# Side-chain substitutions in a minibinder against a UspA family protein

The target was a nucleotide-binding universal stress UspA family protein from Deinococcus.

Target sequence: MFRQVLVPVDFGVCSVRAVHHACDLVRAIGGSLTLLHVLEDVEDTSPDGEAARRAESRLRTLAGRSRRPAHVVVEPGHGRPVAQVILAVAARLRAELLVLGPHGQADPDSRQLGRVTRDLLLEARLPVQVVPGRWPLPGPPGARWRMLAGEG

Starting binder sequence: MIRVEFSLEGDRLNASIEVPEEYGVTSAEFRPKSPTRSELVLTFGDRRRVFAIAIRSRKYYIDDSYDGLLVFQSPEEFIEHFREYLEFLIRKNR

All structures and binding effects described here were predicted by computation, and none was measured.

## Step 1: H81N

Binder residue H81, in the first helix, lay against target F2. Replacing it with asparagine left predicted affinity essentially unchanged, and the starting design remained the parent sequence. N81 still touched F2 and formed a hydrogen bond to the backbone of target M1, while binder E84 lost its own bond to that backbone. The gain and loss may have cancelled.

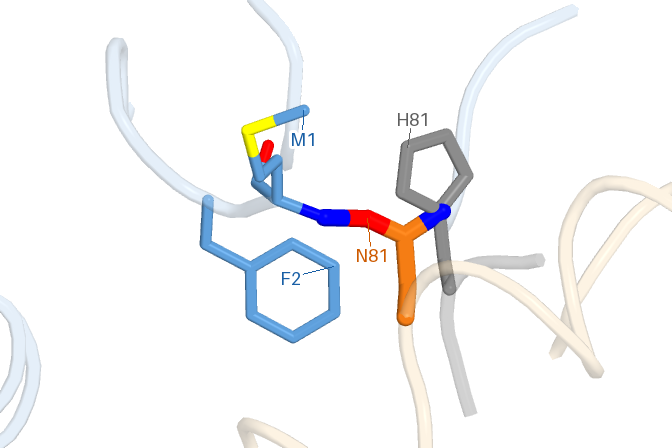
H81N beside target M1 and F2, with the old side chain in gray, the new one in orange and target residues in blue. Dashes in these pictures mark polar contacts in a single prediction; the description keeps to bonds found in a majority of the models.

## Step 2: Q73D

In a binder loop, Q73 contacted target A124, R125 and L126 and hydrogen-bonded to the L126 backbone. The aspartate variant ranked far lower and was discarded. It could not be placed reliably on the target. Aspartate is shorter than glutamine and lacks its amide donor, so it probably fitted this stretch poorly, despite the positive charge of R125.

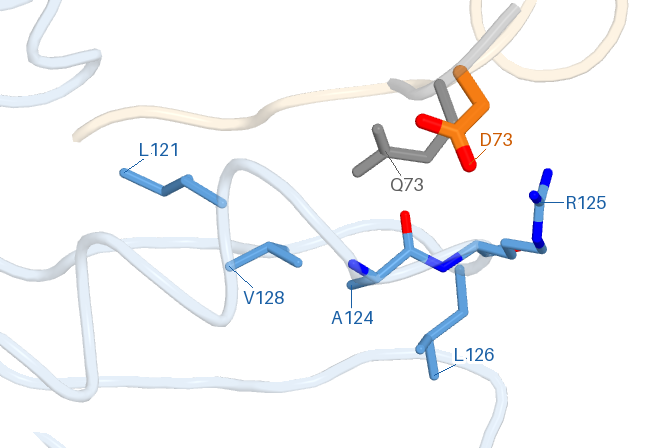
Q73D with target L121, A124, R125, L126 and V128.

## Step 3: Y61E+E77Y+E84Q

Binder strand residue Y61 rested against target W145, while the helix residues E77 and E84 met target P127 and the M1 backbone, respectively. Together, the substitutions were expected to reduce affinity sharply and were dropped. No dependable binding geometry emerged. Exchanging an aromatic ring for a carboxylate beside tryptophan was a plausible cause, but the three effects could not be separated.

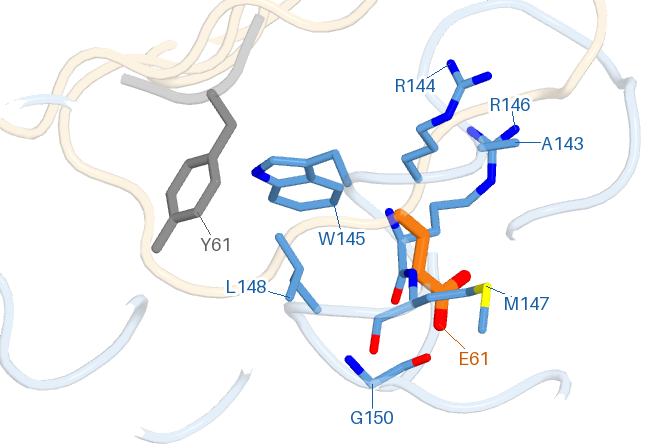
Y61E near target R144, W145, R146 and L148, with the variant superimposed on the parent pose.

## Step 4: G68L+F72L

Both positions lay in the binder strand that paired with target V128 to V130. G68 only grazed target V130, P132 and R144, whereas F72 sat against target F2 and P127. With leucine at both, predicted affinity was much lower, and the parent sequence was kept. The complex became uncertain. Added bulk at 68, loss of the flat ring at 72, or both could have been responsible.

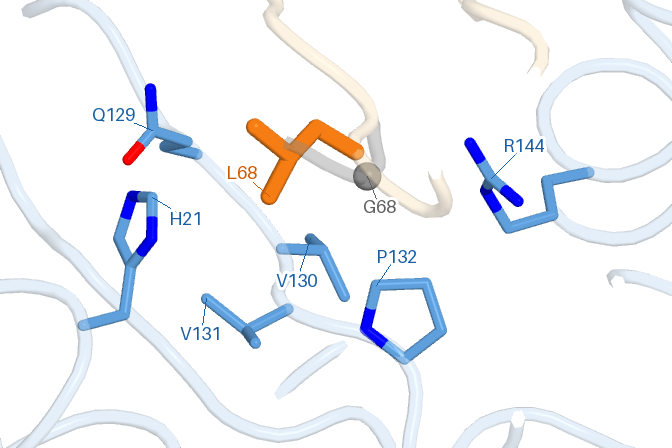
G68L among target H21, Q129, V130, P132 and R144.

## Step 5: G68F

Here the same lightly contacting binder glycine was changed alone, to phenylalanine. This variant ranked far below the parent sequence and was set aside. Its placement on the target was again unreliable. The leucine and phenylalanine results together suggested that position 68 had little room for a large side chain, or that the strand needed a backbone conformation favored by glycine.

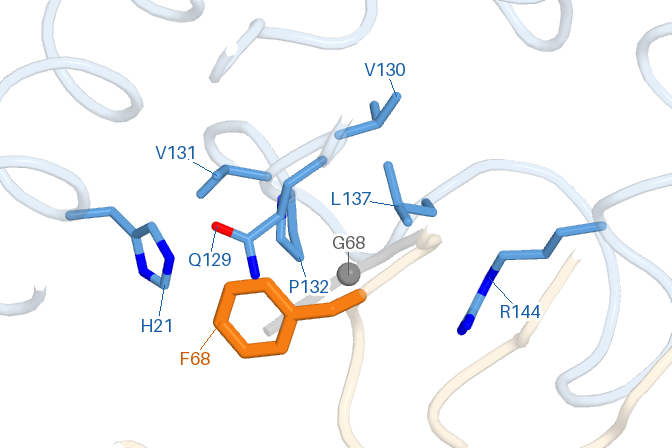
G68F among target H21, V130, P132, L137 and R144.

## Step 6: L69A+F72P

Binder L69 made a main-chain hydrogen bond with target V130 and touched target L148, while F72 covered target F2 and P127. The pair of substitutions was expected to reduce affinity greatly and was not retained. No well-defined complex was obtained. Alanine removes most of leucine's nonpolar surface, while proline removes the aromatic ring and tends to distort a strand, so either could have undermined the pairing.

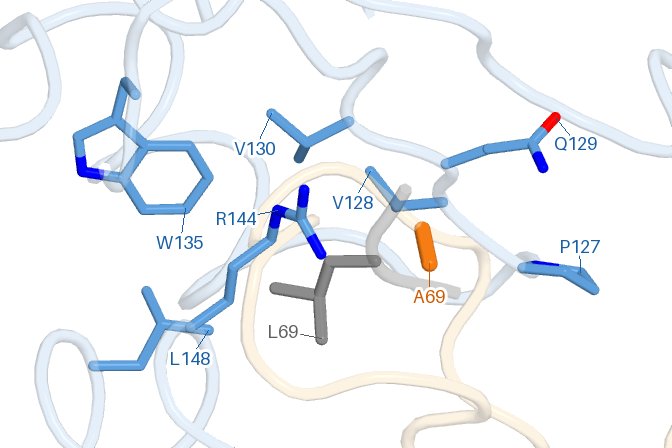
L69A near target V128, V130, W135 and L148, with the variant overlaid on the parent pose.

## Step 7: L70Y+F88Y

L70, in the binder's pairing strand, touched target Q129, and the helix residue F88 nestled against target M1, A28 and I29. Tyrosine at both sites gave a much lower predicted affinity, leaving the parent sequence in place. The variant had no trustworthy docking position. A larger ring at 70 may have crowded the interface, or a hydroxyl at 88 may have suited its nonpolar surroundings poorly.

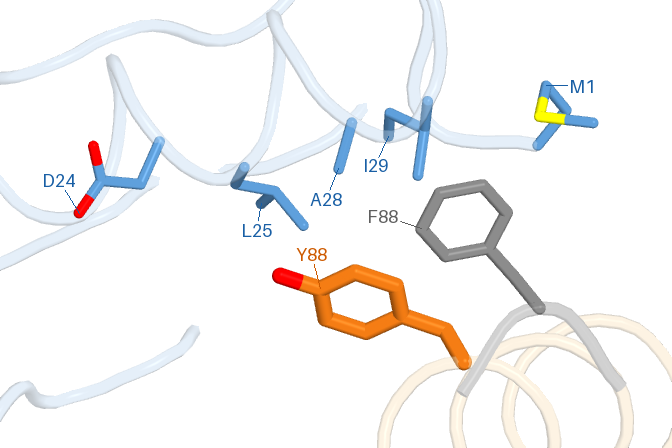
F88Y with target M1, D24, L25, A28 and I29.

## Step 8: R56Y+Y61N

On neighboring binder strands, R56 and Y61 both contacted target W145, and R56 also touched target A149 and bonded to its backbone. The double variant ranked far lower and was abandoned. Neither new residue kept a consistent target contact, and the binder shifted. Binder F51 and R58 reached target W135 and L122, but R58 also approached the like-charged target R125, and binder R37 and A54 left W145. Dismantling the cluster around that tryptophan probably outweighed the new contacts.

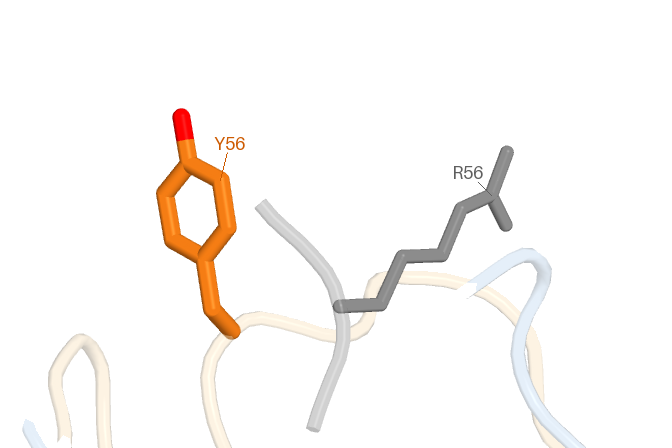
R56Y, with the earlier binder superimposed on the new pose and no target residue near enough to draw.

## Step 9: L69R

Binder L69, which paired with target V130 and touched target L148, was next changed alone. Arginine was expected to reduce affinity severely and was not adopted. The prediction did not settle on a credible complex. A positive charge probably fitted badly among nonpolar groups and near target R144 and R146. Like the earlier alanine, arginine could not reproduce leucine's branched hydrophobic surface.

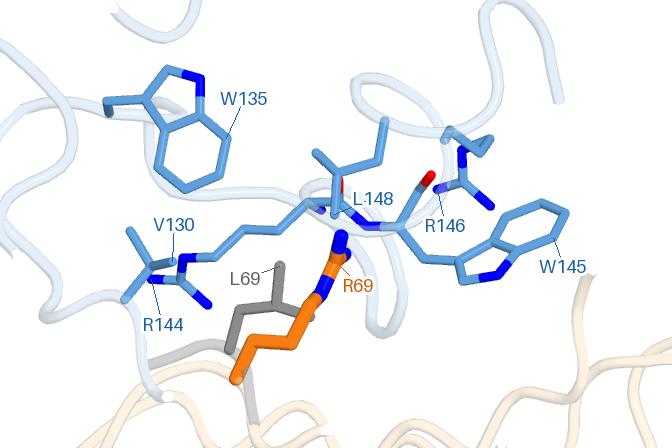
L69R near target V130, W135, R144, R146 and L148, with the variant placed on the parent pose.

## Step 10: V71F

In the same binder strand, V71 contacted target L121 and shared a backbone hydrogen bond with target V128. Predicted affinity was far lower with phenylalanine, so valine stayed. The bound arrangement was left in doubt. Both residues are hydrophobic, which pointed to shape as the likely problem: the ring may have held the paired strands apart.

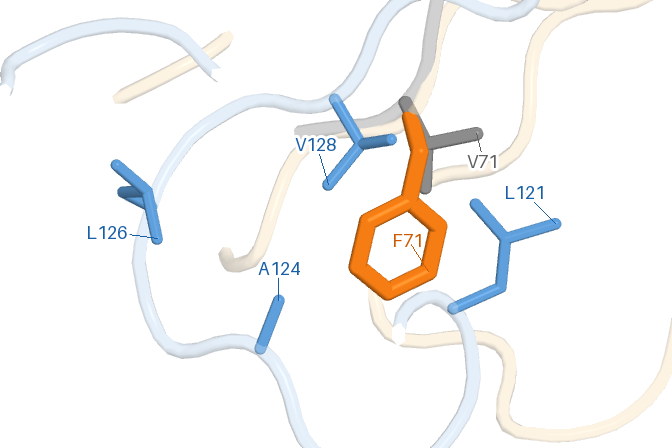
V71F beside target L121, A124, L126 and V128.

## Step 11: S65E

The binder loop residue S65 made only glancing contact with target P132 and R144. The glutamate variant ranked higher and became the parent sequence. E65 itself merely brushed P132. Elsewhere, binder A52 gained contact with target G142 and binder Y85 hydrogen-bonded to target Q129, while binder Q73 lost contact with target A124. Negative charge may have complemented the arginines nearby, but no salt bridge from E65 appeared, and its direct contacts did not explain the gain.

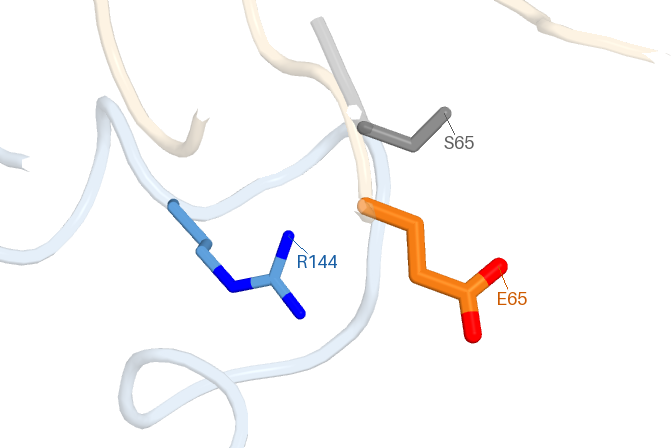
S65E near target R144.

## Step 12: K59P+D63E+K92L

In the new parent sequence, binder strand residue K59 lightly touched target L121 and L122. Binder D63 bonded to the backbones of target G142 and R144 and formed a salt bridge with R144, while the helix residue K92 formed one with target D24. The triple variant had a much lower predicted affinity and was discarded.

Both salt bridges disappeared. E63 kept the G142 bond and touched target P141, and L92 lay against D24 without balancing its charge. P59 reached target W145, but binder R37 and A54 lost it. The missing charge pairs or a proline-distorted strand could have accounted for the decline.

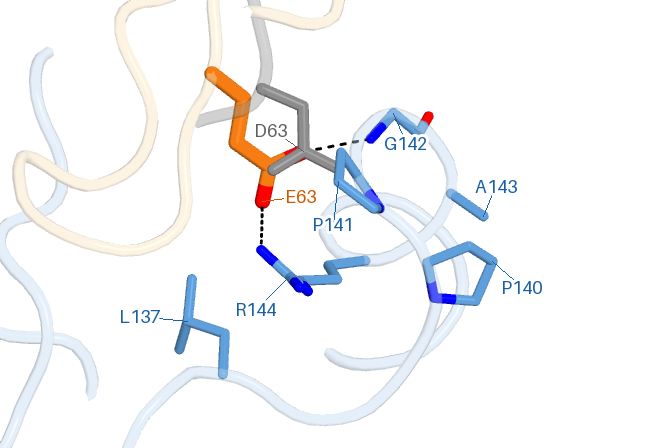
D63E beside target P140, P141, G142, A143 and R144.

## Step 13: A52S+D64S

Of these two binder strand residues, A52 touched target G142 and D64 had no persistent partner on the target. Serine at both positions was expected to enhance affinity, and the pair was carried forward. S52 kept the G142 contact, and S64 still had none. Binder R56 gained contact with target W145 as binder R37 lost it, and binder Y85 left target L25. These small rearrangements offered no clear explanation.

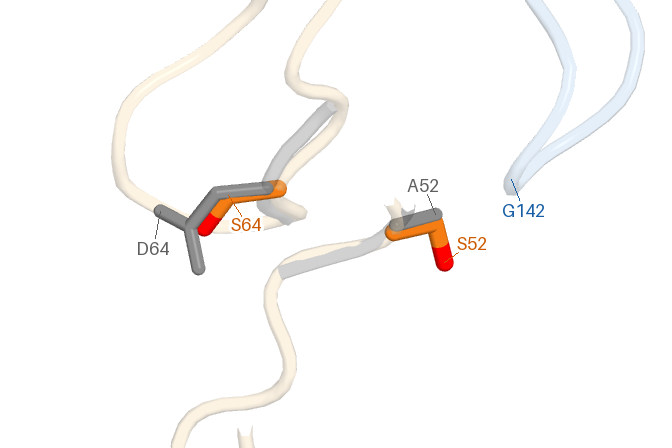
A52S+D64S, shown with target G142.

## Step 14: R37E+Y66E+E77Q

Binder strand residue R37 sat close to the like-charged target R146. In the binder loop, Y66 skimmed target P132, and in the helix, E77 touched target P127. This combination ranked higher and became the parent sequence.

E37 formed a salt bridge with R146 and contacted target W145. Q77 bonded to the backbone of target R125 and touched L126 and P127, whereas E66 remained peripheral. Binder S52 gained hydrogen bonds to W145, although binder L69, H81 and F88 each lost a contact. Turning repulsion into attraction probably helped, as may the new amide, but no substitution was tested alone.

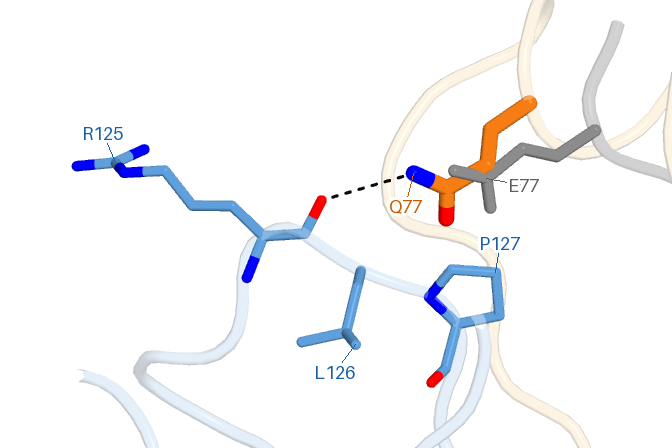
E77Q alongside target R125, L126 and P127.

## Step 15: K59Y+E66W

Binder K59 now hydrogen-bonded to the backbones of target L121 and L122, while binder E66 made slight contact with target H21 and P132. The two aromatic substitutions were expected to reduce affinity considerably and were not kept. The binder shifted, leaving Y59 and W66 only grazing target G150 and P132, respectively. Binder Y85 and H81 gained contacts, but binder E37 lost target W145 and R146. Loss of the lysine's hydrogen bonds or added loop bulk may have driven the movement.

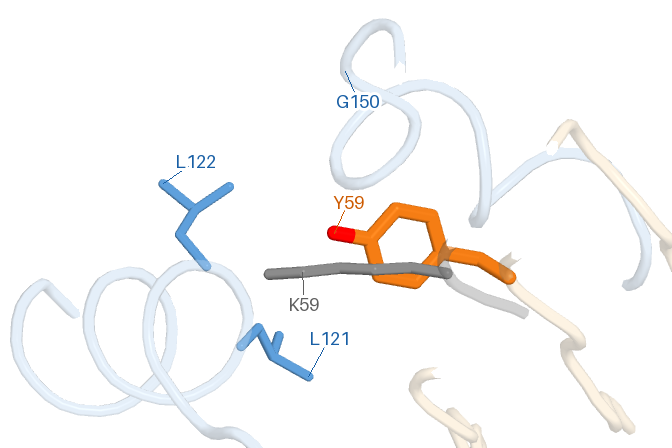
K59Y with target L121, L122 and G150.

## The final design and what the target favored

The best design came from step 14 and carried R37E+A52S+D64S+S65E+Y66E+E77Q. It ranked far higher than the starting binder, with a confidently predicted interface.

Final binder sequence: MIRVEFSLEGDRLNASIEVPEEYGVTSAEFRPKSPTESELVLTFGDRRRVFSIAIRSRKYYIDSEEDGLLVFQSPEQFIEHFREYLEFLIRKNR

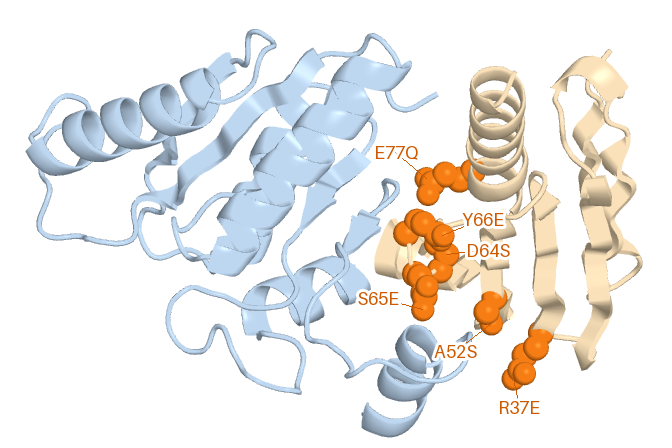
The final complex, with the target in pale blue, the binder in pale orange and side chains that differ from the start as orange spheres.

The predictions favored an intact binder strand paired with target V128 to V130, with glycine at 68, leucine at 69 and compact valine at 71. Bulky rings at 68 or 71 and arginine at 69 were strongly disfavored. Beside this strand, binder F72 and F88 covered the target's nonpolar patches at F2 and P127 and at M1, A28 and I29, although neither was varied alone.

Around target W145, the preferred design placed small residues at binder positions 52 and 54, an aromatic ring at 61, and the acids E37 and D63 opposite target R146 and R144. Along target L121 to L126, it used binder K59, Q73 and Q77 to bond to the backbone. These preferences came mostly from combined substitutions, but glutamate at 65 was favored on its own and aspartate at 73 was disfavored on its own. Overall, the predictions favored adding negative charge near target R144 and R146 while avoiding extra bulk in the paired strand and proline in the contacting strands.